Researcher: The target is a DUF402 domain-containing protein from Caldilineaceae.

Target sequence: MPRTLTVVATKADGAWYRTWQAYVERHDANLLVTVGVPGSHTLDRERGDWTMKNYIRAHYWFDRPLNLLEVFAPDGTLVQIYVNVGSLPVLDGDRLTFADYELDVSLEGDGPPRLLDEDEFAAAIERYGYSTEFQAYCRAAAQEALALAASWTPGTAPVVPPLPDSRQP

Starting minibinder: MKKLEELRQVVKDMFKMHRRARKLAREAGEDMSFKEFQKINRALQEIESSLFYLSQEVDKLLRRAERLLKSSGKDKEQ

A model of the two together, with the target as the first chain:
């Protein structure tokens, strides 16, 4: 059986935000690649428990303030490239943790990548006390995310077994 | 106030140097295993966290100082 991780996203104050499980596809010195599968559950602070409908291959760089997701429909069709701006991730055993810094990049179809959630970032500045310097740090990461999405060559659709029945973890 | 503004500038430079260190670590780690470079990557994450906290505290002090300079009383009862 492939190795499974629990991914924990927090907000900048360390408060829990979202949790899901994923298979490890690749684990290199600076890169961890995971695959979430259809039918698995995501625990979300605001949305509650919801079921993934797509394969999500996530790329976590231990030295980059971003993670890139390839979203595949169940039939293997790539539907989205999505890049979150967040903290450098920490891997402790089978738990990967990172903070979400609100800025996101989305690329769908043949359009250019777009920076999203600027209003959420503006609210986060006040809520979490983002300094001008940290805002610049996040905006530089967002520019890196835009460039990365624009030049990204997606991998092939994932081939992984479904997770065991997650109705009852 | 002037020293706090200098500290803010130093913090900005520390974020830039952190980015440079991350790039060099990524390049150096391309030929190494995760285990060989894990401590460097962990240290880079810890530095990011510390820079966030430092920048947050410097910003709080600068905002408080700016409010005090603009108010006629300069000292307020809690």
């Amino acid at each position: 059986m492939p190795r499974t991780l629990t991914v924990v996203a927090t907000k900048a104050d360390g408060a829990w935000y979202r949790t899901w499980q994923a298979y490890v596809e690749r684990h290199d010195a600076n890169l961890l690649v995971t695959v979430g599968v259809p039918g698995s559950h995501t625990l979300d602070r605001e949305r509650g428990d919801w079921t993934m409908k797509n394969y999500i291959r996530a790329h976590y760089w231990f030295d980059r303030p971003l993670n890139l997701l390839e979203v595949f429909a169940p039939d293997g069709t790539l539907v989205q490239i999505y890049v979150n701006v967040g903290s450098l991730p920490v891997l402790d055993g089978d738990r990967l943790t990172f903070a979400d810094y609100e800025l996101d990049v989305s690329l769908e179809g043949d359009g250019p990548p777009r920076l999203l959630d600027e209003d959420e970032f503006a609210a986060a500045i006040e809520r979490y006390g983002y300094s001008t310097e940290f805002q610049a740090y996040c905006r530089a990461a967002a520019q890196e995310a835009l460039a990365l999405a624009a030049s990204w060559t997606p991998g092939t659709a994932p081939v992984v077994p479904p997770l065991p029945d997650s109705r009852q973890p | 106030m002037k020293k706090l503004e200098e500290l803010r500038q130093v913090v900005k430079d520390m974020f830039k140097m952190h980015r440079r260190a991350r790039k060099l670590a990524r390049e150096a780690g391309e030929d190494m295993s995760f285990k060989e470079f894990q401590k460097i990557n962990r240290a880079l994450q810890e530095i990011e966290s510390s820079l966030f906290y430092l920048s947050q505290e410097v910003d709080k002090l600068l905002r408080r100082a700016e409010r005090l300079l603009k108010s006629s009383g300069k000292d307020k009862e809690q």

Modeller: All structures and binding outcomes here are computed predictions, with no measured affinities behind them.

Researcher: What does D59E do in the binder's second helix?

Modeller: It is predicted to improve binding and becomes the incumbent. Aspartate rests against target Ser131. Glutamate keeps that contact and adds a hydrogen bond to the target's Thr132 backbone. Its extra reach probably outweighs the cost of approaching the negatively charged target Glu133.

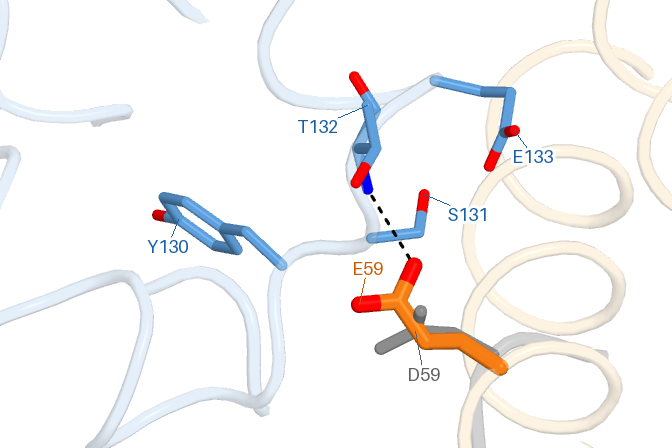
D59E beside target Ser131, Thr132 and Glu133, with the old side chain gray, the new one orange and target residues blue. Dashes in these pictures mark polar contacts in a single prediction; the text goes by what most predictions agree on, which may be fewer bonds.

Researcher: And D31K, in the first helix?

Modeller: Predicted binding improves, so Lys31 is carried forward. Neither side chain makes lasting contact with the target. Binder Glu59 gains a hydrogen bond to target Thr132, but the contacts do not explain how this distant substitution helps.

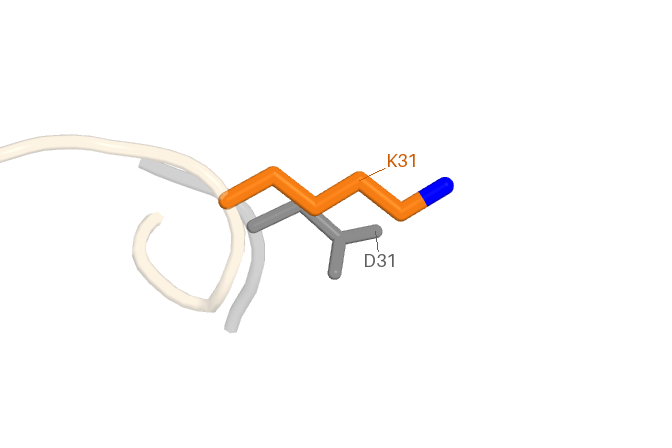
D31K, with no target residue close enough to draw.

Researcher: What about R42Y in the second helix?

Modeller: It is predicted to impair binding, so Arg42 stays. Arginine touches target Val90 and forms a salt bridge with target Asp92. Tyrosine lies against target Val90 and Leu91 and hydrogen-bonds to the latter's backbone, which apparently cannot replace the charge pair.

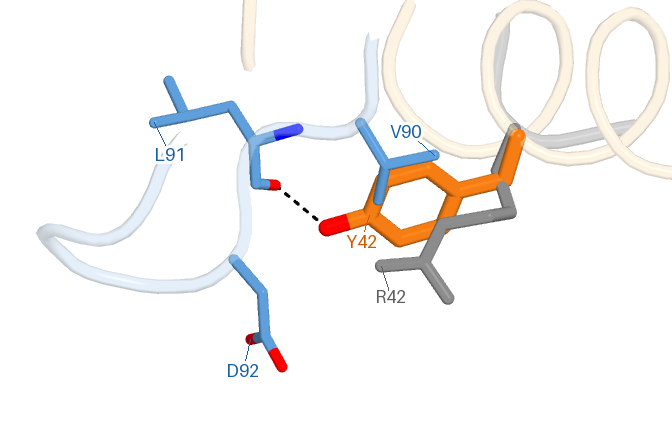
R42Y beside target Val90, Leu91 and Asp92.

Researcher: How do G29S and E48D fare together?

Modeller: They are predicted to impair binding severely and are dropped. Binder Gly29 only grazes the target, whereas binder Glu48 nestles against target Ser87, Leu88 and Tyr137, hydrogen-bonding to the Leu88 backbone and to Tyr137. The variant has no reliable placement, and this pair alone cannot assign blame.

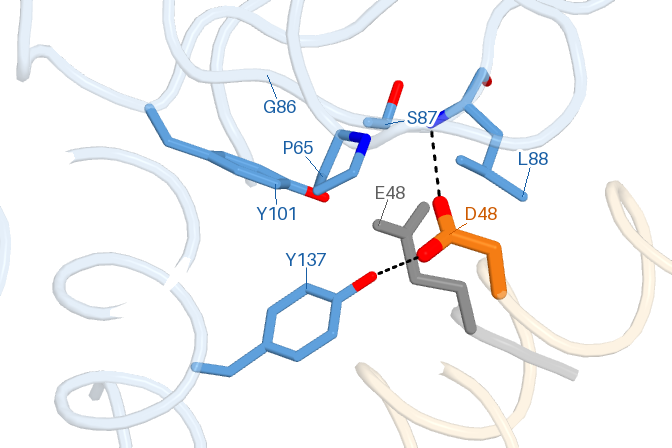
E48D near target Ser87, Leu88 and Tyr137.

Researcher: Suppose we combine R8K, F37I and Q38R.

Modeller: The trio is predicted to improve binding and forms the new incumbent. In the first helix, Lys8 preserves arginine's salt bridge to target Glu133 and adds a hydrogen bond to target Thr132. In the second, Ile37 settles against target Ala29, which phenylalanine only brushed, while Arg38 stays as marginal as glutamine. No single substitution can take the credit.

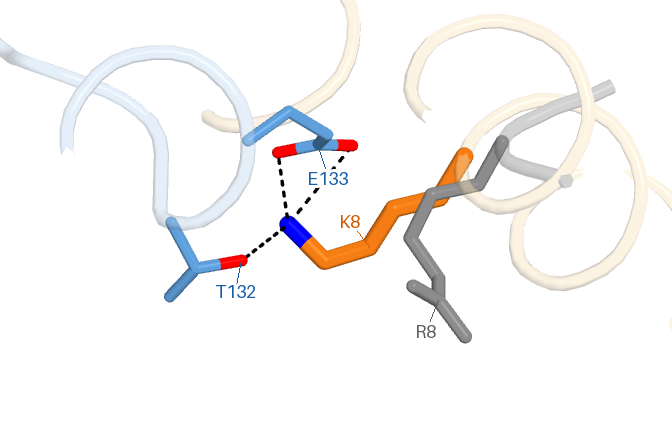
R8K beside target Thr132 and Glu133.

Researcher: What does E48D do by itself?

Modeller: It is predicted to impair binding greatly, so Glu48 remains. Aspartate retains both hydrogen bonds but loses the packing against target Ser87 and Tyr137, and binder Ser55 loses its hydrogen bond to target Ser131. With one less methylene, the same charge probably fits less snugly.

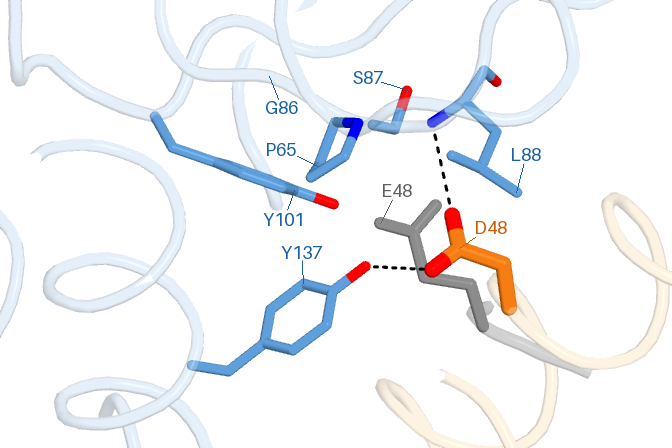
E48D near target Ser87, Leu88 and Tyr137.

Researcher: And K12A, in the first helix?

Modeller: Predicted binding is essentially unchanged, and the incumbent stands. Lysine leans on target Glu133, which alanine hardly reaches. That contact seems dispensable, though binder Arg38 gains contacts with target His27 and Phe62 that might compensate.

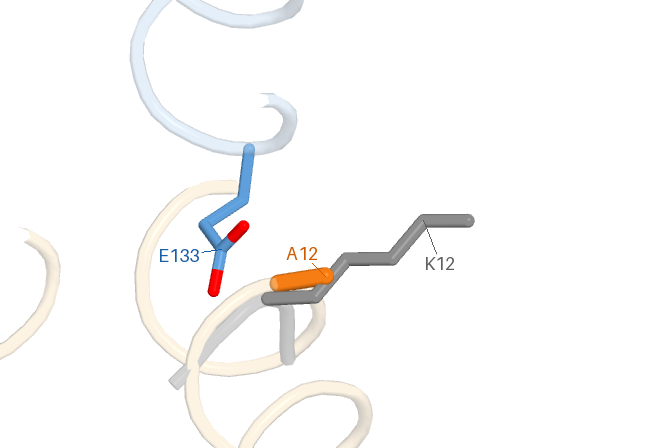
K12A beside target Glu133.

Researcher: What happens with R19I, G29S and S49A?

Modeller: Together they are predicted to impair binding and are discarded. In the first helix, Ile19 meets target Tyr137, where arginine only skimmed target Ala140, and Ser29 newly brushes target Asn30. Binder position 49 stays clear of the target. Binder Phe34 loses contact with target His27, but the cause of the decline is unclear.

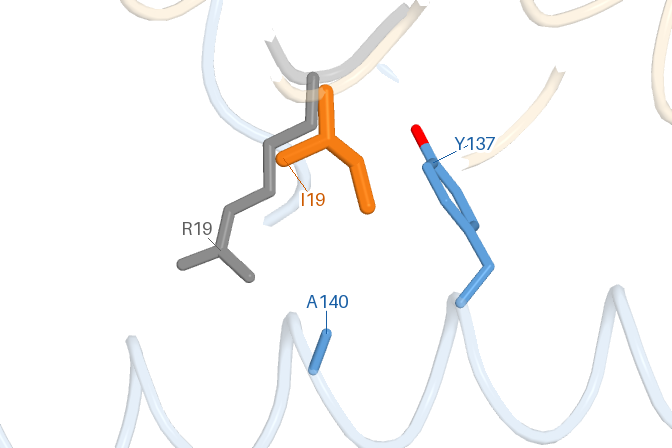
R19I beside target Tyr137 and Ala140.

Researcher: How about R42K, E48Q and E59K?

Modeller: This combination is predicted to impair binding sharply, and none of it is kept. No dependable binding arrangement emerges. It alters the partner of target Asp92, neutralizes the side chain bonded to target Leu88 and Tyr137, and reverses the charge beside target Ser131. Any of these could contribute.

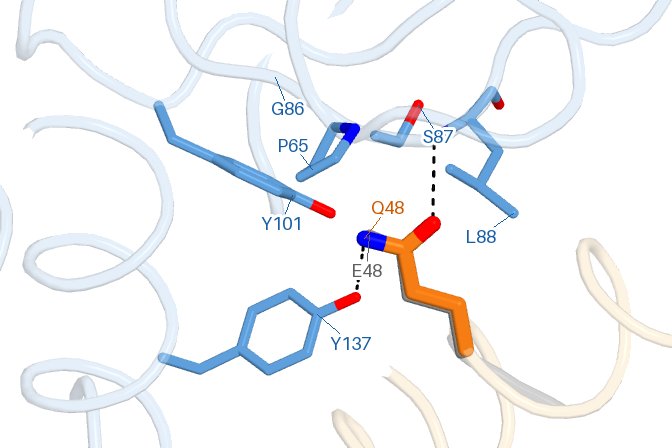
E48Q near target Ser87, Leu88 and Tyr137.

Researcher: What does E48V give?

Modeller: A large predicted impairment of binding, so the incumbent holds. Valine touches only target Tyr137, giving up both of glutamate's hydrogen bonds and the contacts with target Ser87 and Leu88. A short, nonpolar side chain appears ill suited to these polar groups.

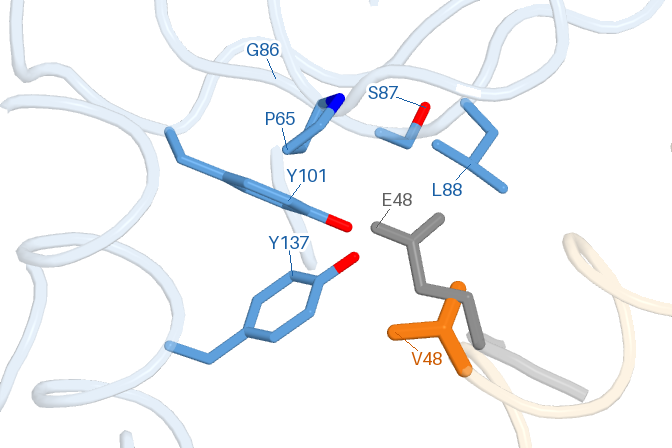
E48V near target Ser87, Leu88 and Tyr137.

Researcher: And K8H?

Modeller: Histidine is predicted to impair binding, so Lys8 stays. It still hydrogen-bonds to target Glu133, but the salt bridge and the bond to target Thr132 disappear. Being shorter and mostly neutral probably makes it a poorer partner for the carboxylate.

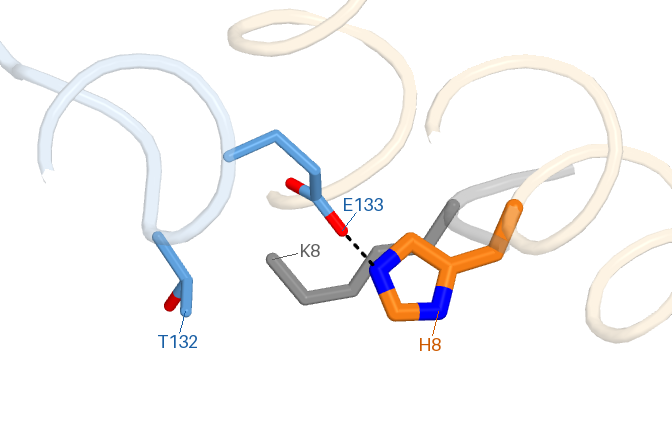
K8H beside target Thr132 and Glu133.

Researcher: What about E59K alone?

Modeller: It is predicted to impair binding heavily and is rejected. Lysine might seem a natural partner for target Glu133, yet the binder docks differently and Lys59 finds no stable contact. Glutamate's fit against target Ser131 may matter more than the nearby like charge.

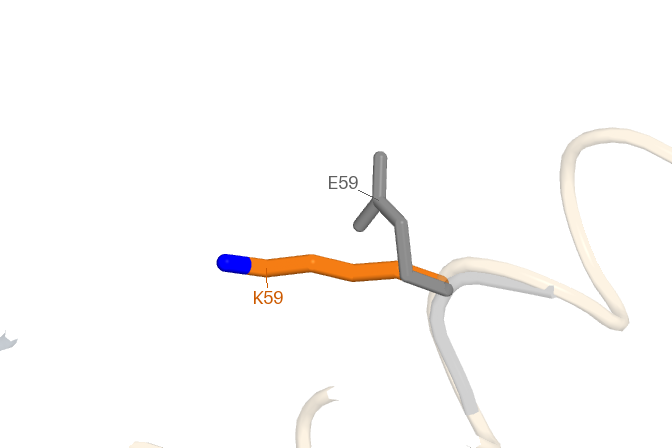
E59K with the old binder laid onto the new pose, and no target residue close enough to draw.

Researcher: How does R19I fare with F34D?

Modeller: Predicted binding stays about level, so neither is adopted. Binder Ile19 again meets target Tyr137. In the second helix, Phe34 covers target His27, Asp28 and Ala29, while aspartate touches only Ala29. Either the ring contributes little or the substitutions offset each other.

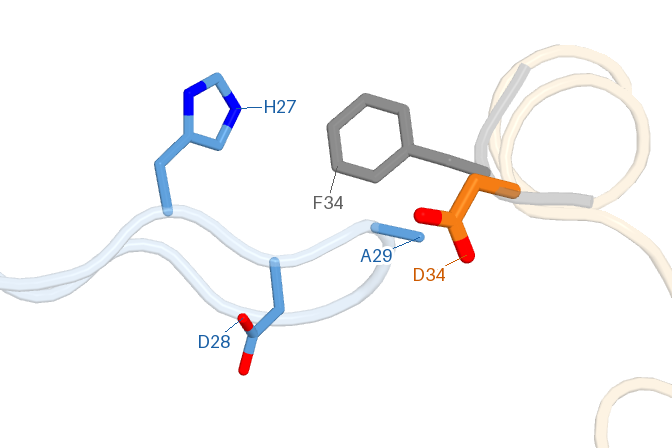
F34D beside target His27, Asp28 and Ala29.

Researcher: And F34D with F52I?

Modeller: This pair is predicted to improve binding and becomes the incumbent. Binder Asp34 again touches only target Ala29. In the second helix, Phe52 contacts target Ala12, Tyr130 and Phe134, while isoleucine keeps just Phe134. Binder Gln56 trades a hydrogen bond to the target's Tyr128 backbone for packing against target Tyr130, and binder Glu59 regains hydrogen bonds to target Thr132. The smaller side chain may let this helix settle better, though its effect is not isolated.

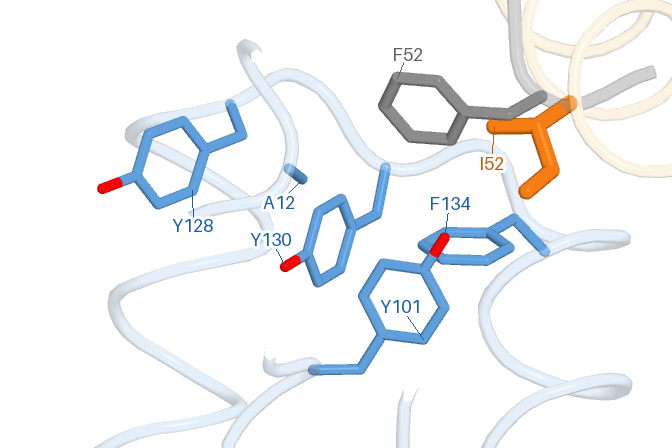
F52I near target Ala12, Tyr130 and Phe134.

Researcher: What do L24A, E48V and I52F do together?

Modeller: They are predicted to impair binding drastically and are set aside. No trustworthy complex emerges. Binder Leu24 has no regular target contact, and position 52 regains its ring. Losing binder Glu48's hydrogen bonds may be explanation enough, given valine's result alone.

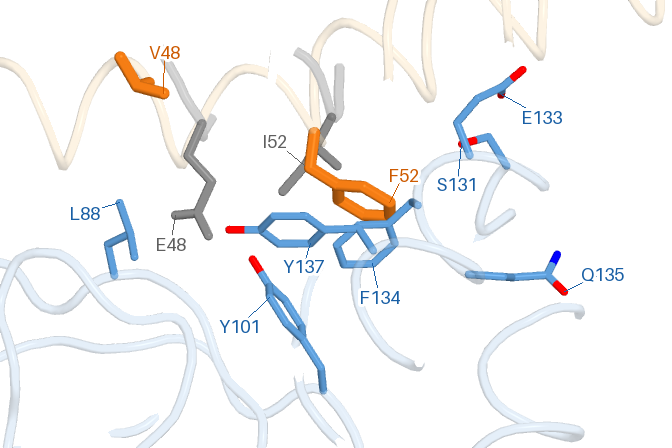
E48V and I52F near target Leu88, Phe134 and Tyr137, with the variant laid onto the earlier design's pose.

Researcher: What about E48L?

Modeller: Leucine is predicted to impair binding severely, so Glu48 is retained. The binder cannot be placed with confidence. Leucine is nearer glutamate's size than valine is, but its side chain cannot hydrogen-bond to target Leu88 or Tyr137, suggesting that bulk is insufficient.

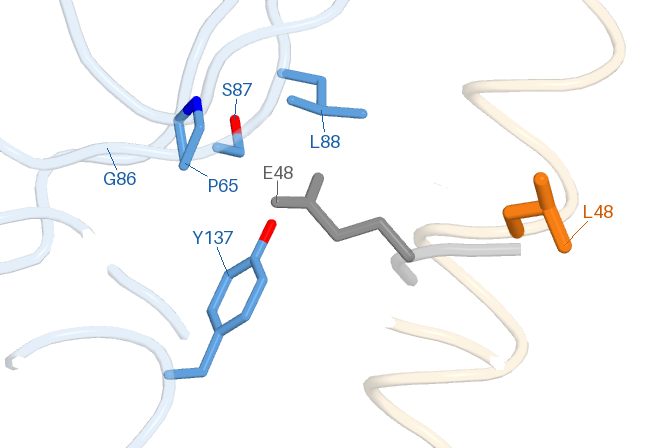
E48L near target Ser87, Leu88 and Tyr137, with the variant laid onto the earlier design's pose.

Researcher: And I52F with R63K?

Modeller: The pair is predicted to impair binding greatly, leaving the incumbent in place. Phenylalanine recovers target Ala12 and Tyr130, but binder Gln56 reverts to its earlier contact and binder Glu59 loses its bonds to target Thr132. Binder position 63 stays off the target with either residue. This mirror image of the earlier rearrangement points toward the ring, although R63K cannot be excluded.

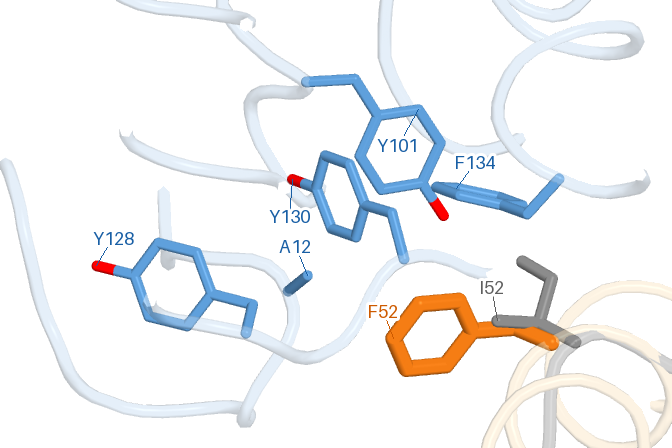
I52F near target Ala12, Tyr130 and Phe134.

Researcher: Which design is best overall?

Modeller: The one carrying R8K, D31K, F34D, F37I, Q38R, F52I and D59E. It is predicted to bind far better than the start, with a confidently modelled interface.

Final sequence: MKKLEELKQVVKDMFKMHRRARKLAREAGEKMSDKEIRKINRALQEIESSLIYLSQEVEKLLRRAERLLKSSGKDKEQ

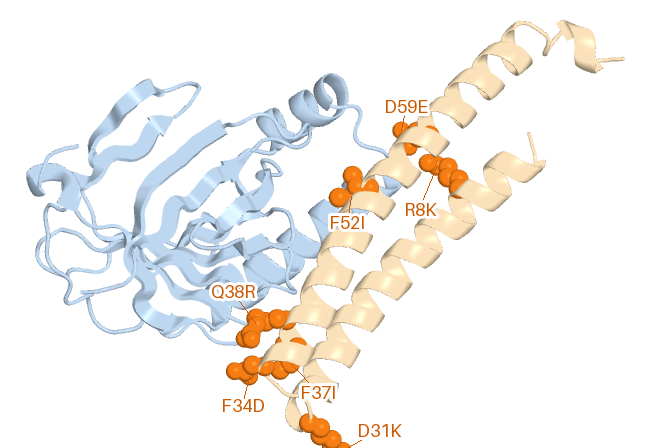
The final complex, with the target pale blue, the binder pale orange and side chains that differ from the start as orange spheres.

Researcher: What does this target want from a binder?

Modeller: Above all, the predictions favor glutamate at binder position 48, with the length and polarity to bridge target Leu88 and Tyr137. They also favor Glu59 beside target Ser131 and Thr132, and positive charges at binder positions 8 and 42, facing target Glu133 and Asp92. Less firmly, they prefer a compact hydrophobic residue at 52 against target Phe134.

Several binder contacts are modelled but untested: Phe15 on target Glu133 and Tyr137, Arg22 and Arg26 on target Asp63, and Asn41 and Gln45 around target Phe62.

In the binder, the predictions argue against shorter or nonpolar residues at 48, lysine at 59, histidine at 8 and tyrosine at 42. Extra packing is no guarantee of better predicted binding, especially when it costs a salt bridge or a neighbor's hydrogen bonds.